The target is a bacterial PqqD family protein.

Target sequence: MKVTIPDDVVFRDLAGEAVILNLASGTYFGLNEVGTRMWHLLAEHGETEPVLATVLAEYEVEEAPLRQDLDALLHILVEKGLIVVTPEQTTTAR

Starting nanobody, numbered sequentially along the chain: EVQLQASGGGLVQAGGSLRLSCAASGSIGIVIIWAWYRQSPGKERELVAKSRGGTTTYADSVKGRFTISNDAAKNTVDLQMNSLKPEDTAVYYCNAAIKKYVTFFSYIDDVWGQGTQVTVSS

Here is the predicted structure of the unmutated complex.
Amino acid sequence: MKVTIPDDVVFRDLAGEAVILNLASGTYFGLNEVGTRMWHLLAEHGETEPVLATVLAEYEVEEAPLRQDLDALLHILVEKGLIVVTPEQTTTAR
Amino acid sequence: EVQLQASGGGLVQAGGSLRLSCAASGSIGIVIIWAWYRQSPGKERELVAKSRGGTTTYADSVKGRFTISNDAAKNTVDLQMNSLKPEDTAVYYCNAAIKKYVTFFSYIDDVWGQGTQVTVSS
């Protein structure tokens, strides 16, 4: 699964917590510390599995609940127009 | 998802009163800030009133005439508008900052209602 951030989406951290803005829609979105880490990793890697692997290494959390949280975050970000997801798994392998 | 539904707009004569109401529905979470904004033709949207934790803030142009209040049990916010003037004519928008929790992260959702027209005639 590939993730890209649209050009008109900007963000900055305030006291370790991200504030994300879609300049085209005027949508604001704020994240706590853990959510901010996941956001930065999504922006850096553009793929969900490296994000999962990194957070598992950095936090004392179980994989299944973390996968559910990452999926929830992706859904929210897509709904808000803050990321675009390209499901490579729906592309036929040839 | 959270939806805000605003109501109570309309036409009123100068010196009159209106009460705007806005209700949140859906997966609400915890509303941490309620606000009312307005926008007149050719002008930028401006903050009218804001409520955070019982602390209220008003634009100078409406102080003493407008009152924001909210009902946490009903997830509603009202704007009581008294002594209305023609310059109060605008589209009024309700807005909420809503904190939601997942398992390992939380987020603040900035949600807007549809505008409701307020027209004050002389």

Nothing here was measured experimentally; all structures and binding effects are computational predictions.

The first variant made the substitution Phe105Trp in the nanobody's CDR3 loop, where phenylalanine lay against target residues Leu31, Val34, Gly35, Met38, Asp69 and Leu73. Computed binding went down. Tryptophan kept those neighbors, reached Ala72 and Ile76, and hydrogen-bonded to the Asp69 backbone. Extra contact did not mean a better fit, perhaps because the larger ring crowded this mostly hydrophobic pocket.

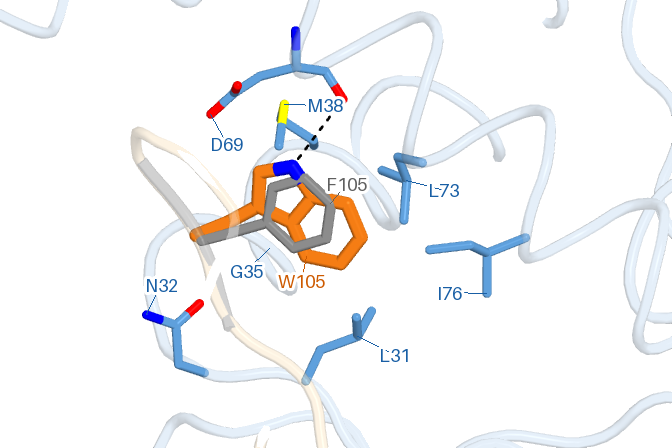
Phe105Trp near target Leu31, Met38 and Leu73, with the old side chain gray, the new one orange and target residues blue. These views use one predicted model apiece and draw its polar contacts as dashes; only those that persist from model to model count as bonds in the text.

Ser106Gln/Asp110Ile changed a serine that hydrogen-bonded to target Asn32 through backbone and side chain, and an aspartate resting on target Tyr28. The predicted effect was strongly negative. No reliable binding arrangement emerged, so neither the new contacts nor the responsible substitution could be identified.

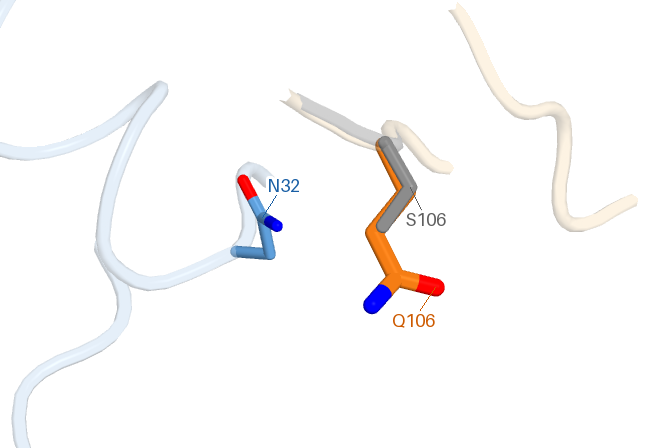
Ser106Gln beside target Asn32.

Lys100Val replaced a CDR3 residue with no lasting target contact. It was predicted to be beneficial and entered the working design. Valine made no steady contact either, but binder Asp110 gained a backbone hydrogen bond with target Tyr28, while binder Asp109 and Glu1 settled against target Lys80 and Glu79, respectively. The effect was probably indirect: a β-branched residue may favor the loop's bound shape.

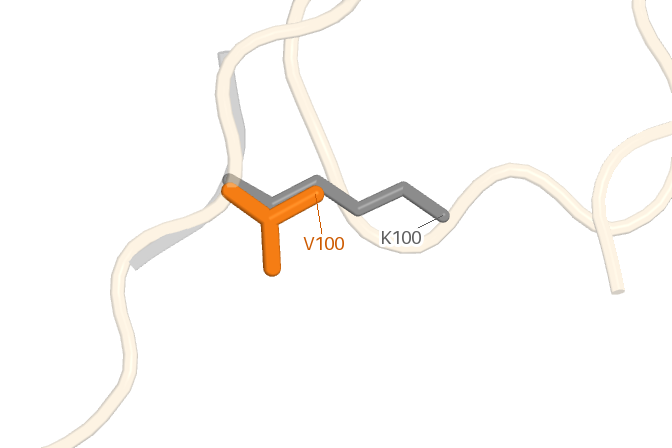
Lys100Val, with no target residue close enough to draw.

Thr103Pro altered a residue whose backbone and side chain both hydrogen-bonded to target Asp69. Computed binding dropped sharply. Proline merely touched Asp69, and the nanobody shifted, its Phe104 leaving target Val61 for Asn32, Val34 and Met38. Lacking both an amide hydrogen and a hydroxyl, proline cannot donate either bond, which likely removed an anchor.

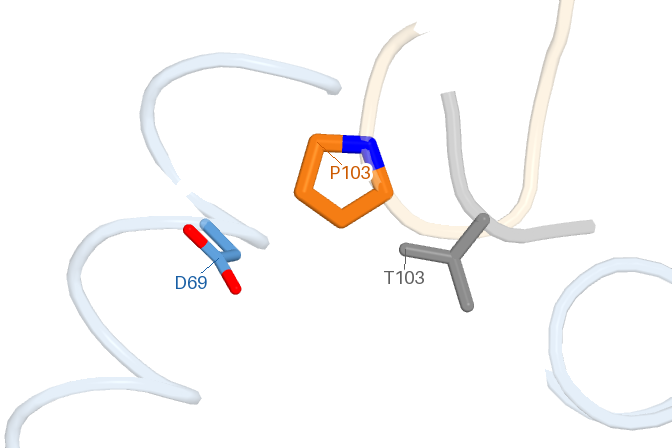
Thr103Pro near target Asp69, with the old binder laid onto the new pose.

Next came Phe104Tyr/Ile108Thr. The phenylalanine sat against target Val61, Pro65, Leu66 and Asp69, while the isoleucine paired backbone to backbone with target Gly30. This variant was predicted to bind better and became the working design. Those contacts survived, and tyrosine added a hydrogen bond to the target's Glu62 backbone. That bond or the more polar residue at 108 could have helped; the pair did not separate them.

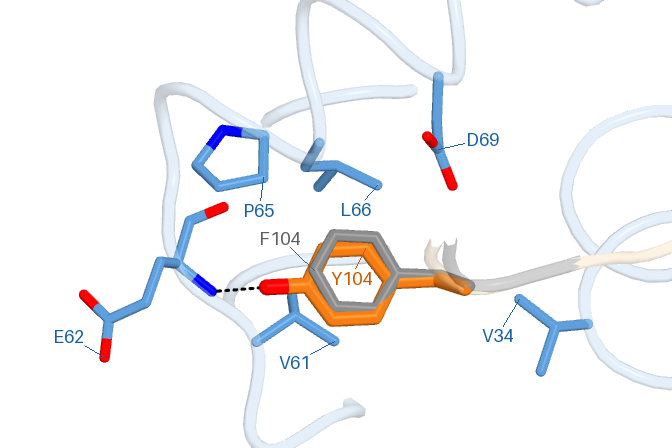
Phe104Tyr among target Val61, Glu62, Pro65 and Leu66.

Tyr104Arg/Ser106Asp exchanged that tyrosine, along with the serine bonded to target Asn32, for charged residues. The pair was predicted to be highly deleterious. Arginine formed a salt bridge with target Asp69 but gave up Pro65, Leu66 and Glu62, and binder Thr103 lost its backbone bond to Asp69. Aspartate kept the Asn32 backbone bonds. The salt bridge apparently could not repay the lost packing, though either substitution may have contributed.

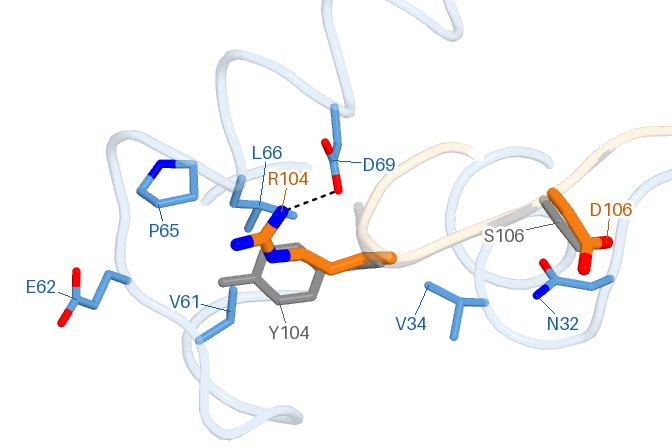
Tyr104Arg/Ser106Asp near target Asn32, Val61, Leu66 and Asp69.

In Tyr107Asn/Asp110Tyr, the outgoing tyrosine touched target Phe29 and Ile76, and the aspartate hydrogen-bonded to target Tyr28 and Lys80. Predicted binding weakened. Asparagine reached only Phe29, while the new tyrosine leaned on Tyr28 and Phe29 without the aspartate's hydrogen bonds. Both losses were plausible causes.

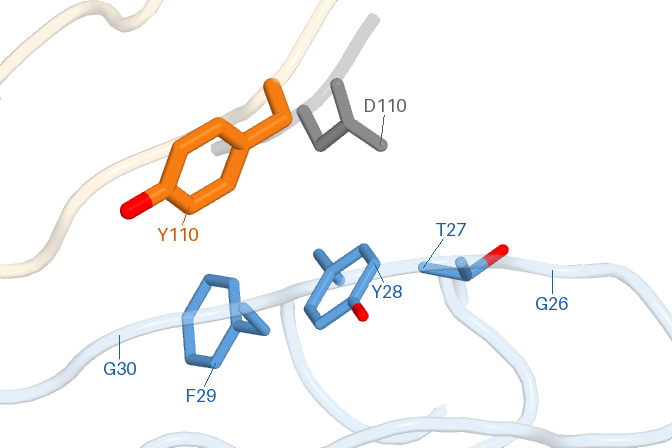
Asp110Tyr near target Tyr28 and Phe29.

Phe105Trp/Tyr107His changed the aromatic residues covering the target's Met38 and Leu73 pocket and its Phe29 and Ile76 patch. The variant was predicted to bind much worse, and no trustworthy complex was obtained. Tryptophan had already been unfavorable alone, and a smaller, more polar ring at 107 may have compounded the problem.

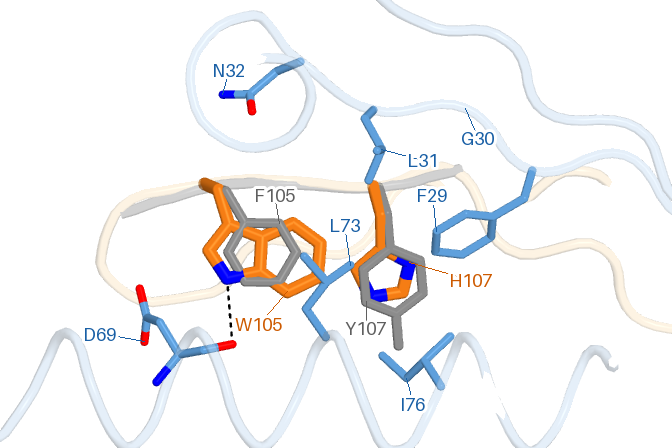
Phe105Trp/Tyr107His near target Phe29, Leu31, Leu73 and Ile76.

Val102Ala/Tyr104Phe trimmed a valine touching target Asp69 and removed the hydroxyl bonded to target Glu62. The pair was predicted to be neutral, and the working design stayed as it was. Alanine only grazed Asp69, while phenylalanine retained the ring's packing. Unless the substitutions offset each other, the ring at 104 mattered more than its hydroxyl.

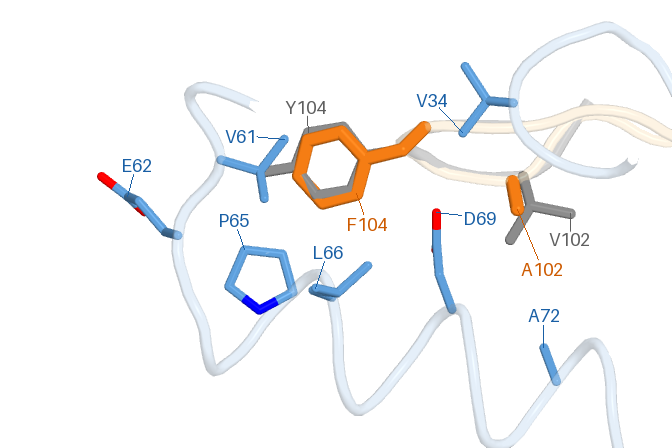
Val102Ala/Tyr104Phe near target Val61, Glu62, Pro65 and Asp69.

Val102Lys/Phe105Ile revisited the valine beside target Asp69 and the phenylalanine in the hydrophobic pocket. Computed binding went up, and both substitutions were carried forward. Lysine lay against target Ala72. Isoleucine lost Leu31 but kept the other pocket contacts and gained a backbone hydrogen bond to Asp69. Binder Thr103 lost its side-chain bond to Asp69 but met target Pro65, and binder Tyr104 bonded to target Asn32. A compact pocket residue may have seated the loop better, although lysine could share the credit.

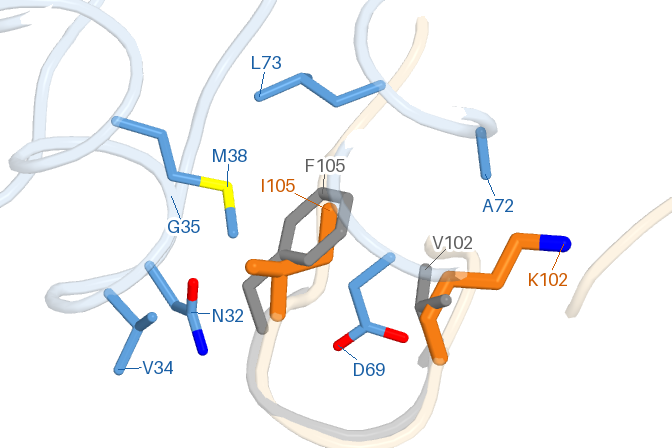
Val102Lys/Phe105Ile near target Val34, Met38, Asp69, Ala72 and Leu73.

Tyr107Glu/Asp110Asn replaced the ring spanning target Phe29 and Ile76 and the aspartate bonded to target Tyr28 and Lys80. The effect on predicted binding was large and negative. Glutamate lost Ile76, and asparagine touched Tyr28 without keeping the hydrogen bonds. Placing a charge on a hydrophobic patch while loosening the neighboring backbone pairing was probably costly.

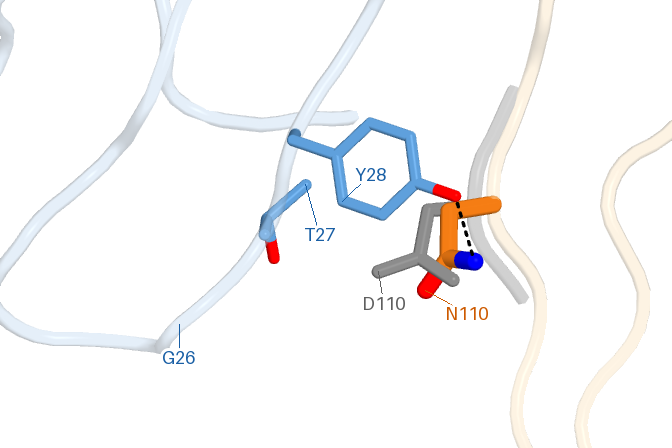
Asp110Asn beside target Gly26, Thr27 and Tyr28.

Tyr104Lys/Asp110Met changed the same aspartate, together with the ring against target Val61, Pro65, Leu66 and Asp69. Computed binding fell. Lysine preserved the backbone hydrogen bonds, but its side chain reached only Val61, and methionine kept only a touch on Tyr28. Neither flexible chain seemed to supply what its predecessor had.

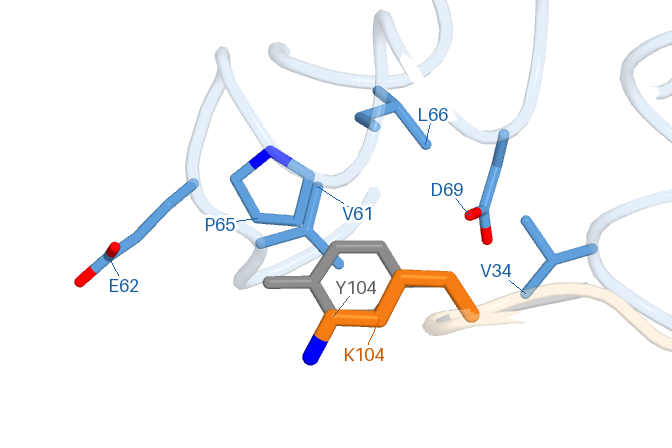
Tyr104Lys near target Val61, Pro65, Leu66 and Asp69.

Tyr107Ala, on its own, removed the ring lying across target Phe29 and Ile76. It was predicted to be deleterious. Alanine still met Phe29 but fell short of Ile76, as asparagine and glutamate had. This isolated change suggested that spanning the whole patch was valuable.

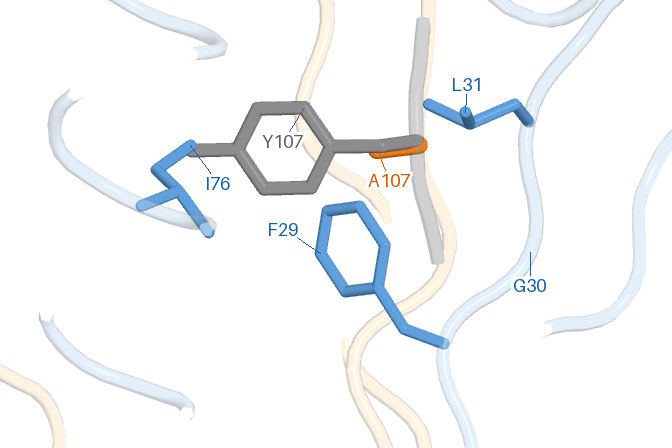
Tyr107Ala near target Phe29 and Ile76.

Lys102His/Tyr107Trp altered the lysine against target Ala72 and enlarged the ring over Phe29 and Ile76. Computed binding was essentially unchanged, so the working design kept its lysine and tyrosine. Histidine maintained the Ala72 contact, and tryptophan covered the patch while extending to Ala72 and Leu73. This site appeared to accept a bigger ring without clearly rewarding it.

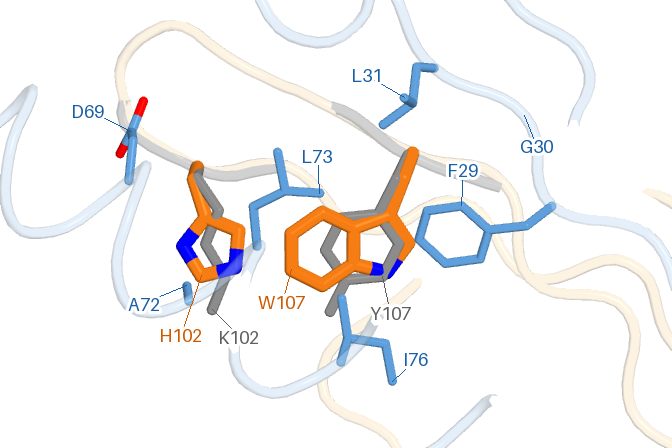
Lys102His/Tyr107Trp near target Phe29, Ala72, Leu73 and Ile76.

Ser106Phe put a bulky ring on the residue whose backbone paired with target Asn32. The variant was predicted to bind worse. Phenylalanine kept that pairing and rested against Asn32, but binder Asp110 lost its hydrogen bonds to target Tyr28. A larger side chain here may disturb how the rest of the loop lies, consistent with the glutamine and aspartate variants.

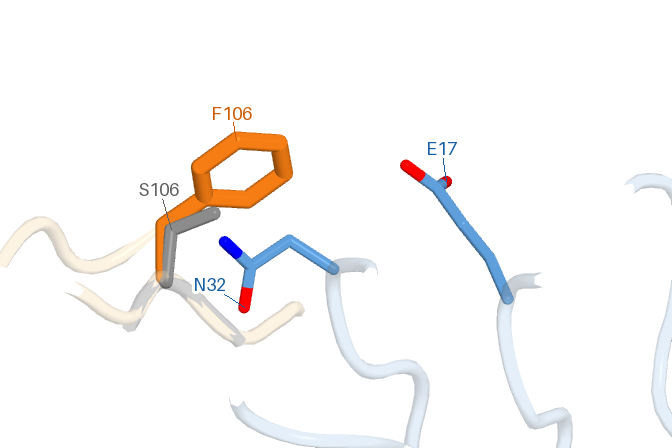
Ser106Phe near target Glu17 and Asn32.

Tyr104Leu/Ile105Phe replaced the ring beside target Val61, Pro65 and Leu66 and restored the original residue in the Met38 and Leu73 pocket. The predicted effect was negative. Leucine lost target Pro65, Glu62 and Asn32, while phenylalanine regained Leu31 but lacked isoleucine's backbone bond to Asp69. Poorer coverage at 104, the reversal at 105, or both could explain this.

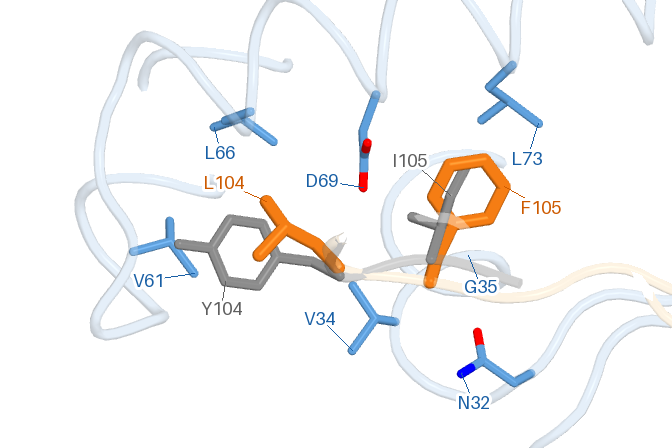
Tyr104Leu/Ile105Phe near target Val34, Val61, Leu66, Asp69 and Leu73.

The best design overall carried Lys100Val/Val102Lys/Phe104Tyr/Phe105Ile/Ile108Thr. It was predicted to bind far better than the starting nanobody, with a confidently modelled interface.

Final sequence: EVQLQASGGGLVQAGGSLRLSCAASGSIGIVIIWAWYRQSPGKERELVAKSRGGTTTYADSVKGRFTISNDAAKNTVDLQMNSLKPEDTAVYYCNAAIKVYKTYISYTDDVWGQGTQVTVSS

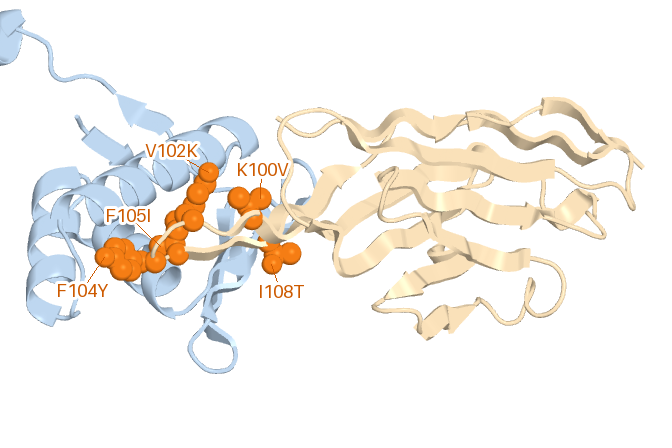
The final complex, with the target pale blue, the binder pale orange and side chains that differ from the start as orange spheres.

For this target, the predictions favor a CDR3 that lays hydrophobic side chains against the helices and pairs its backbone with target Tyr28, Gly30 and Asn32. On the binder, they favor tyrosine or phenylalanine at 104 against target Val61, Pro65 and Leu66, a moderately sized hydrophobe such as isoleucine at 105 against Val34, Met38 and Leu73, and a large aromatic ring at 107 spanning Phe29 and Ile76.

The supporting binder residues were Thr103, bonded to target Asp69, a small serine at 106, and Asp109, salt-bridged to target Lys80. Asp110 also looked worth keeping, though it was never changed alone. Position 102 seemed tolerant, and valine at 100 helped without steady target contact.

The predictions argue against proline at 103, charged residues at 104, tryptophan at 105, bulk at 106, and small or charged residues at 107. Added contacts were generally a poor trade when the loop's existing hydrogen bonds or hydrophobic coverage were lost.